An aspartate on one helix of this target, a thioredoxin family protein from an unclassified Anaeromyxobacter, met three side chains of the starting nanobody at once: a tyrosine, a lysine and a threonine. Every structure and binding effect described here was computed, not measured.

Target: LPALGALAAAPAPTASGPALVELVSRSCPICRSMEPVVAEAERGCPGAHVRRRLVEEPEGAALARRHAVRGVPTFLVLDGAGRELRRLVGAQPVDALTDALQLATGRICDARPVKGREPARGG

Starting nanobody: EVQLVESGGGLVQAGESLRLSCAASGSISSDGYWGWYRQPPGKQREGVAAIVFNGITIYAESVKGRFAISKANAKNTVYLQMNSLRPEDTAVYYCKVTQGGRYYWGQGTQVTVSS

Predicted complex (target, then binder):
């Protein structure tokens, strides 16, 4: 049917909604070390995932330019319009990635198991 | 080093309200991520609410519309306003802050809601 005059101005979902993006490079030992940490954070947030993008590939390069990313790994929390809500640079603990996934999805992920509480500490 | 101290817990009847506070000793940067978690008796700790430095708030579905998280400007303190409390909200409530690749937990404060 032709659009009525109240047609929403919402474009196609080109921004695919809020996201947590990890910018990495092919030759990045720290990025590789983050793979199990990212996997653990994802397990604690069912249905959420970290989108990994290589800075050597077009999309990763464009994101790195747009957000002025100067090192890898860099984690960007983006909203539905691609605006940066938060960034985490370098190696990150599981809790920081969990916080980022919560922000990206707008929902609270599960906490750590009851008897596995970690003590507060500096990194 | 940062220490977090929760306060405001107690025993209340269903339908009543409580306000929890979490005060930080030490420097919390403007990019700190604050959260409230709770551990009901015999259950795993679960997230309740979070607030990011730019004011974005996130809530567990079970508390949306009843709980409100807020930050006090310049007080290094986050609050959790808990309205329309239910027996299911009974738990030890913990505050967490994450910043700079580190995280800090408070000692917890008991909230008990009787019917």

Numbering runs sequentially along each chain, without an antibody scheme. That aspartate was the target's Asp99, and all mutations were in the binder.

## Mutant 1: N54L+I58R

In CDR2, Asn54 had no lasting contact, while Ile58 lay against the target's Gln102, Gly106, Arg107 and Ile108. The mutant was predicted to bind far worse and could not be docked reliably. Burying a charge beside the target's Arg107 may have been costly.

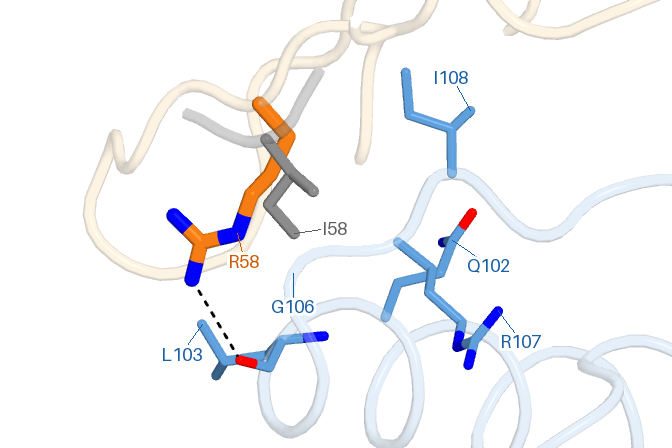
I58R near the target's Gln102 and Gly106–Ile108, with the old side chain gray, the new one orange and target residues blue. Throughout, dashed lines are the polar contacts of just the one model drawn; the text counts only contacts that most of the models share.

## Mutant 2: F53S+G55D+G101A

Phe53 grazed the target's Leu85 and Arg86, Gly55 had no steady partner, and CDR3's Gly101 brushed the target's Gln92 and Pro93. This was expected to be a stronger binder and became the best design so far. Ser53 and Asp55 held no contacts, and Ala101 only skimmed the surface. The binder shifted, however, bringing its framework Ala60 against the target's Ile108, which may explain the gain.

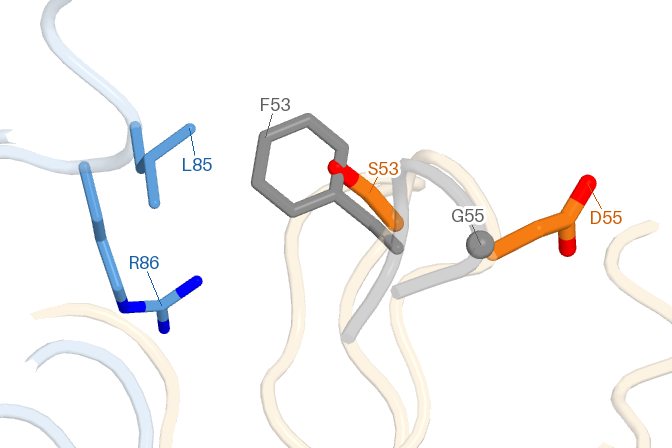
F53S+G55D beside the target's Leu85 and Arg86.

## Mutant 3: G100D+R102S

In CDR3, Gly100 lightly touched the target's Gln92 and Ala96, and Arg102 had no stable contact. Predicted binding improved, and both mutations were kept. Neither new residue engaged much, but the binder's Lys96 added a salt bridge to the target's Asp95. A less positive loop may have suited this arginine-rich target.

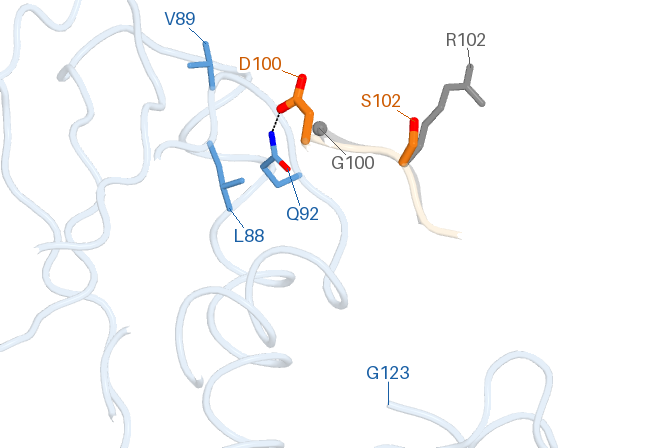
G100D+R102S near the target's Leu88, Val89 and Gln92.

## Mutant 4: V52D+D100G+A101S

CDR2's Val52 rested on the target's Leu103, while Asp100 and Ala101 brushed the area around the target's Gln92. A much weaker binder was expected. Asp52 still met that leucine, and the binder's Ala60 lost the target's Ile108. Pressing a carboxylate against a hydrophobic side chain was a plausible cause.

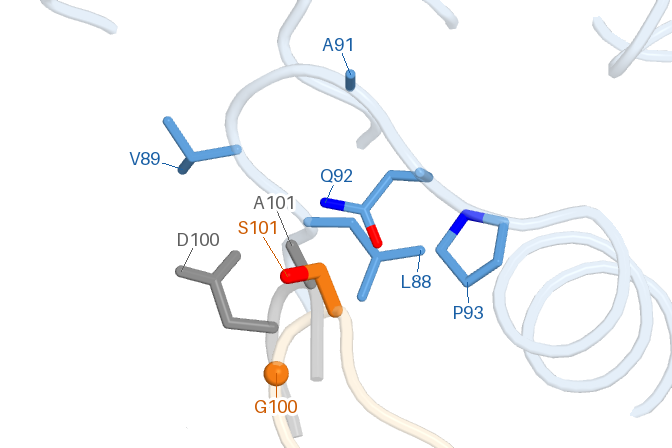
D100G+A101S near the target's Ala91, Gln92 and Pro93.

## Mutant 5: I58Q+A101W

Ile58 covered the target's Gln102 and Gly106–Ile108, whereas Ala101 just reached its Ala91–Pro93 loop. Predicted binding fell sharply, and no trustworthy complex emerged. Glutamine may have been too polar for the first patch, or tryptophan too large for the second.

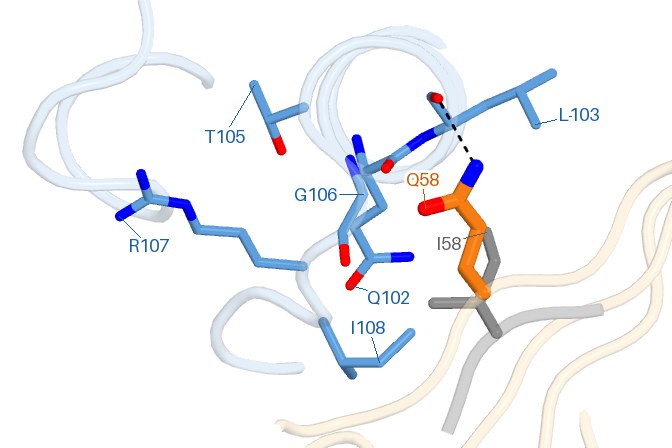
I58Q with the target's Gln102 and Gly106–Ile108.

## Mutant 6: D31S+I56F

CDR1's Asp31 made a backbone hydrogen bond to the target's Arg86, and CDR2's Ile56 grazed the target's Leu103. The pair was predicted to bind far worse. Yet Ser31 kept the bond, and Phe56 lay against both Leu85 and Leu103 of the target, so the contacts did not explain the loss.

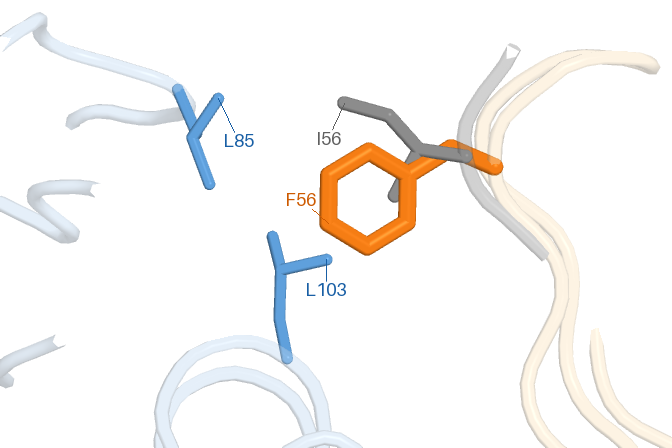
I56F beside the target's Leu85 and Leu103.

## Mutant 7: D31N+Y33F+A50P

Asp31 bonded to the target's Arg86. Its CDR1 neighbor Tyr33 leaned on the target's Arg86 and Asp99 and hydrogen-bonded to Gln102, while Ala50 skimmed that glutamine and the target's Ile108. The result was expected to be a far weaker binder, with no dependable binding position. Phenylalanine lacks tyrosine's hydroxyl, and proline could have distorted the strand leading into CDR2.

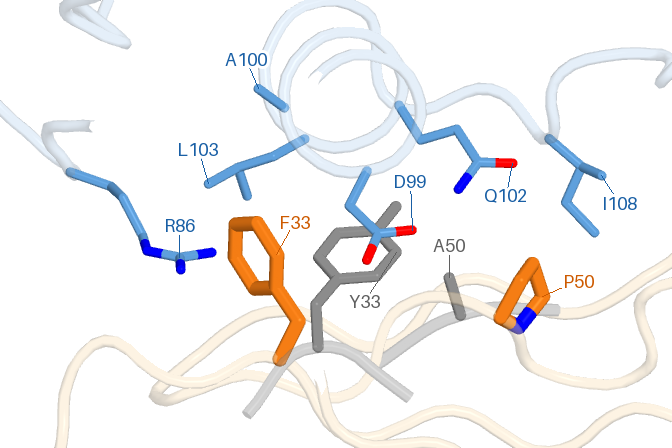
Y33F+A50P near the target's Arg86, Asp99, Gln102 and Ile108.

## Mutant 8: Y33R+D100F

Tyr33 spanned the target's Arg86, Asp99 and Gln102, and Asp100 sat loosely by its Leu88, Gln92 and Ala96. The prediction was for much worse binding. The binder docked differently, with Arg33 salt-bridged to the target's Asp99 and Phe100 grazing the target's Asp95. The new charge pair apparently could not make up for what was lost.

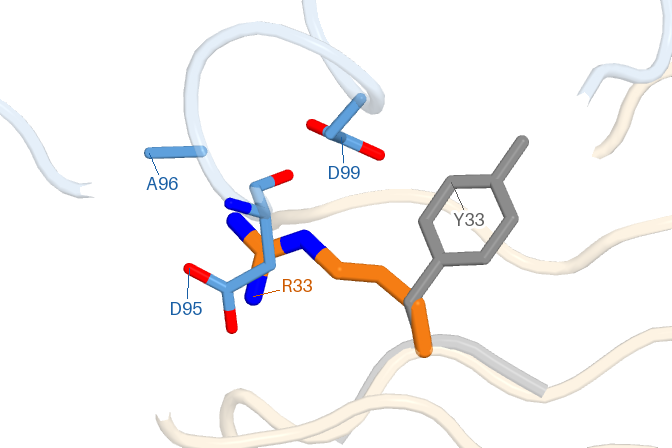
Y33R near the target's Asp95, Ala96 and Asp99, with the old binder laid onto the new pose.

## Mutant 9: Y33W+A101V

Tyr33 hydrogen-bonded to the target's Gln102, and Ala101 brushed the target's Ala91–Pro93 loop. This mutant, too, was predicted to bind far worse. Trp33 met the target's Asp99 and Leu103 without that bond, and Val101 added nothing. The larger ring may have displaced the binder, whose framework gained the target's Ala111 while its Val52 and Ala60 lost their contacts.

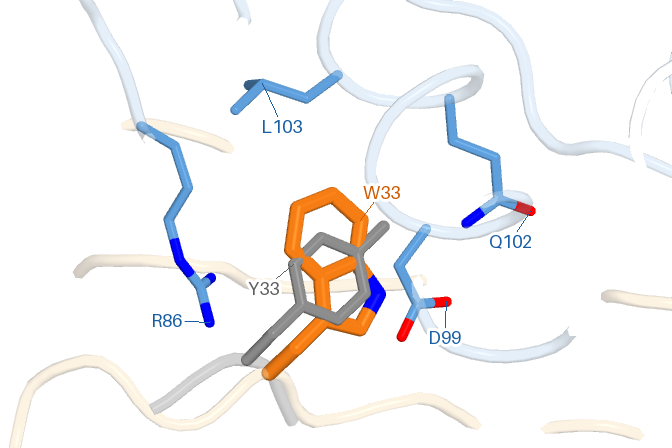
Y33W among the target's Arg86, Asp99, Gln102 and Leu103.

## Mutant 10: V52H+Y103I

Val52 touched the target's Leu103, and CDR3's Tyr103 lay over the target's Pro93 and Asp95. The mutant was predicted to bind better and became the best design so far. In a shifted complex, Ile103 kept the same partners. His52 held the leucine and also reached the target's Arg86 and hydrogen-bonded to its Leu85 backbone. Either mutation could have helped.

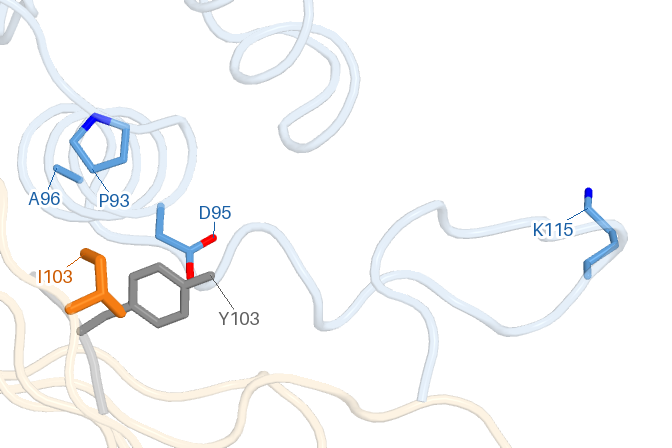
Y103I by the target's Pro93, Asp95 and Ala96.

## Mutant 11: A50Q+D100K

Ala50 only grazed the target's Gln102 and Ile108, and Asp100 its Leu88, Gln92 and Ala96. A far weaker binder was expected. Gln50 hydrogen-bonded to the target's Asp99 and Gln102, but the binder moved, and its Tyr33 traded the glutamine for the aspartate. His52 and Thr98 lost contacts with the target's Arg86, and Lys100 found no partner. The new bonds seemingly came at the expense of existing ones.

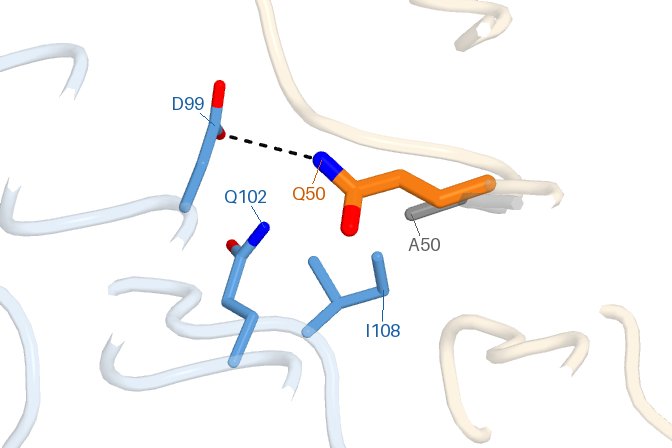
A50Q with the target's Asp99, Gln102 and Ile108.

## Mutant 12: G32A+H52A

CDR1's Gly32 brushed the target's Arg86, while His52 engaged the target's Leu85, Arg86 and Leu103. Predicted binding improved, and both mutations were carried forward. Ala32 still just grazed the arginine, and Ala52 kept only Leu103. The binder's Thr98 lost a backbone bond to the target's Arg86, but its Tyr33 gained a bond to the target's Asp99 backbone. A stiffer CDR1 or less bulk at position 52 may have seated the tyrosine better.

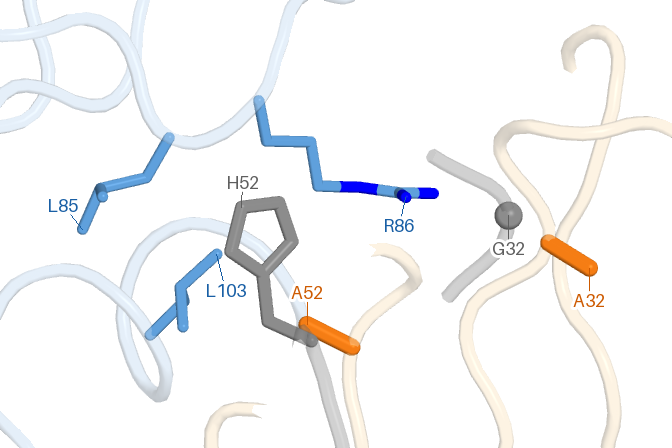
G32A+H52A near the target's Leu85, Arg86 and Leu103.

## Mutant 13: N54I+D55G

Asn54 by now hydrogen-bonded to the target's Leu85 backbone, while Asp55 remained free. Predicted binding was about the same, so the best design so far stood. Ile54 nestled against that leucine, perhaps replacing the bond with a hydrophobic contact of similar worth.

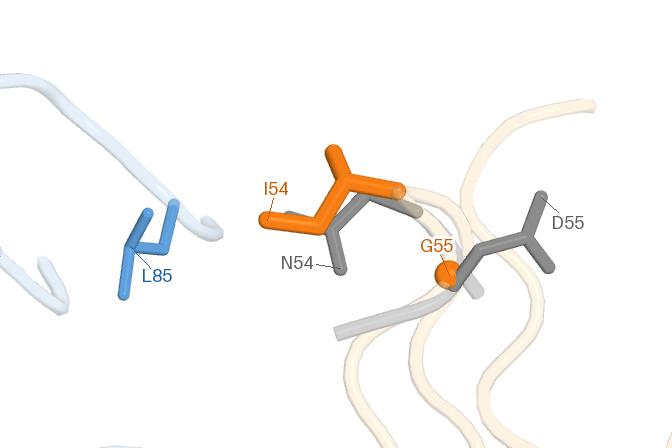
N54I+D55G beside the target's Leu85.

## Mutant 14: Y33E+I56Y+T98F

Tyr33 hydrogen-bonded to the target's Asp99 and Gln102, and Ile56 lay on its Leu85 and Leu103. CDR3's Thr98 touched the target's Ala96 and also bonded to Asp99. The trio was predicted to bind far worse and yielded no credible complex. Glutamate probably repelled that aspartate, and phenylalanine could not replace threonine's hydrogen bond.

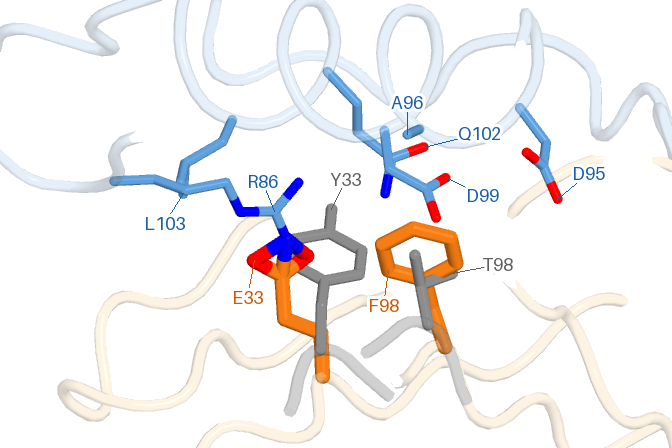
Y33E+T98F around the target's Ala96, Asp99 and Gln102.

## Mutant 15: Y33W+A101T+I103T

Tyr33 held the target's Asp99 and Gln102, Ala101 skimmed its Ala91–Pro93 loop, and Ile103 covered its Pro93 and Asp95. This was expected to be a much weaker binder. In a shifted complex, Trp33 bonded to the aspartate but not the glutamine, and Thr101 met the proline. Thr103 hydrogen-bonded to the target's Asp95, whose salt bridge with the binder's Lys96 vanished, probably a poor exchange.

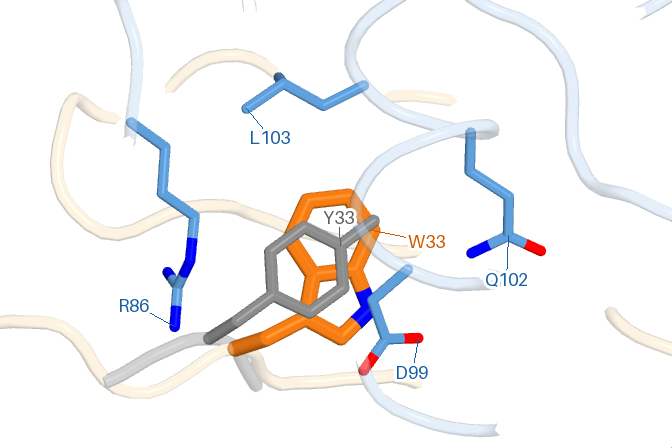
Y33W beside the target's Arg86, Asp99, Gln102 and Leu103.

## Mutant 16: I58L+K96E

Ile58 touched the target's Gln102, Leu103 and Gly106–Ile108, and Lys96 formed salt bridges with the target's Asp95 and Asp99. Predicted binding dropped steeply. Leu58 lost the target's Leu103 and Arg107, while Glu96 paired with the target's Arg112 but sat close to Asp99. The charge reversal was the likelier cause, though neither mutation was tried alone.

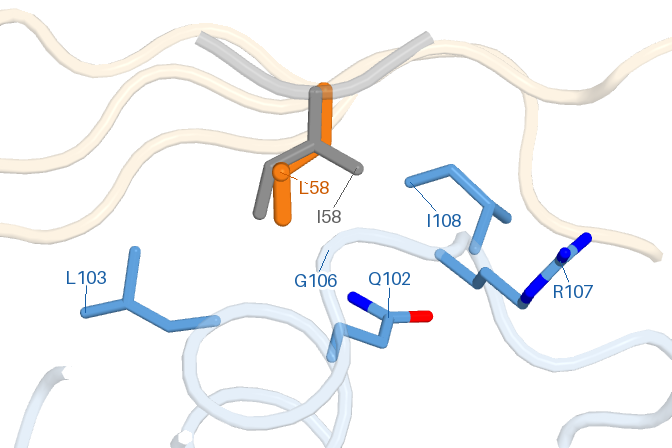
I58L against the target's Gln102, Leu103 and Gly106–Ile108.

## Mutant 17: Y33W+Y59F

Tyr33 bonded to the target's Gln102 and Asp99 backbone, while CDR2's Tyr59 grazed the target's Ile108. The mutant was predicted to bind worse. Phe59 kept the same light touch. Trp33 contacted the target's Arg86, Asp99, Gln102 and Leu103 and bonded to the aspartate. As in the other Trp33 mutants, the bond to the glutamine was missing, a likely reason for the loss.

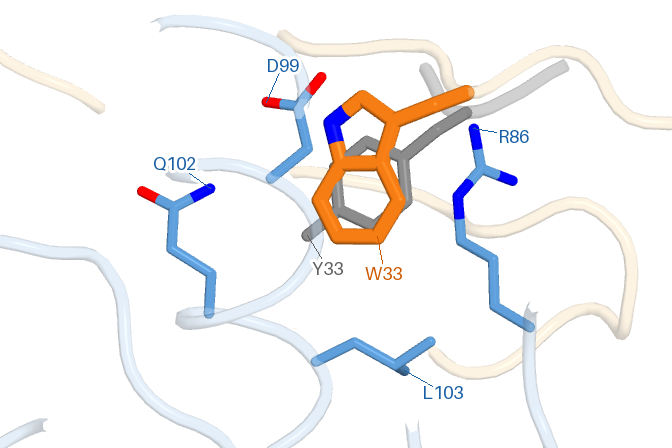
Y33W with the target's Arg86, Asp99, Gln102 and Leu103.

## What the target wanted

Mutant 12 was the best overall, carrying G32A+V52A+F53S+G55D+G100D+G101A+R102S+Y103I relative to the start. It was predicted to bind far better than the starting nanobody, with a confidently modelled interface.

Final nanobody: EVQLVESGGGLVQAGESLRLSCAASGSISSDAYWGWYRQPPGKQREGVAAIASNDITIYAESVKGRFAISKANAKNTVYLQMNSLRPEDTAVYYCKVTQDASIYWGQGTQVTVSS

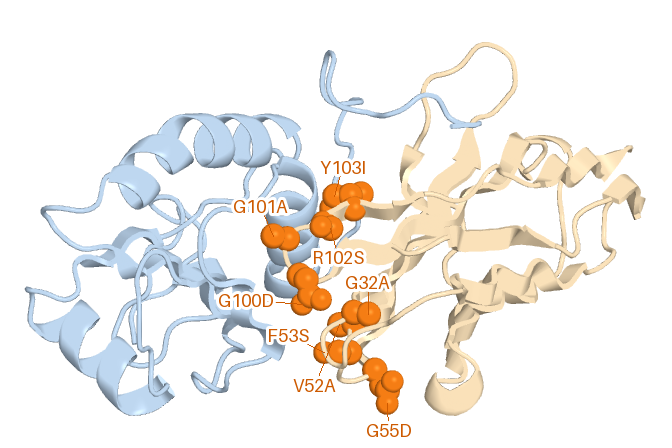
The final complex, with the target pale blue, the binder pale orange and side chains that differ from the start as orange spheres.

The predictions favored keeping three binder residues around the target's Asp99: a tyrosine at 33 that also bonded to Gln102, a lysine at 96 that also paired with Asp95, and a small hydroxyl side chain at 98. They favored nonpolar residues at binder positions 52, 56, 58 and 60, covering the target's Leu85, Leu103 and Ile108, with isoleucine at 56 and 58. Alanine was enough at 52, and an isoleucine at binder position 103 covered the target's Pro93. Position 54 tolerated either asparagine or isoleucine, and the best design kept aspartates at 31 and 100.

Because mutations always came in groups, the warnings are inferences. The predictions disfavored replacing the binder's Tyr33 or Ile58, enlarging its small residues at 50 and 101 beyond alanine, and placing acidic side chains against the target's Asp99 or Leu103.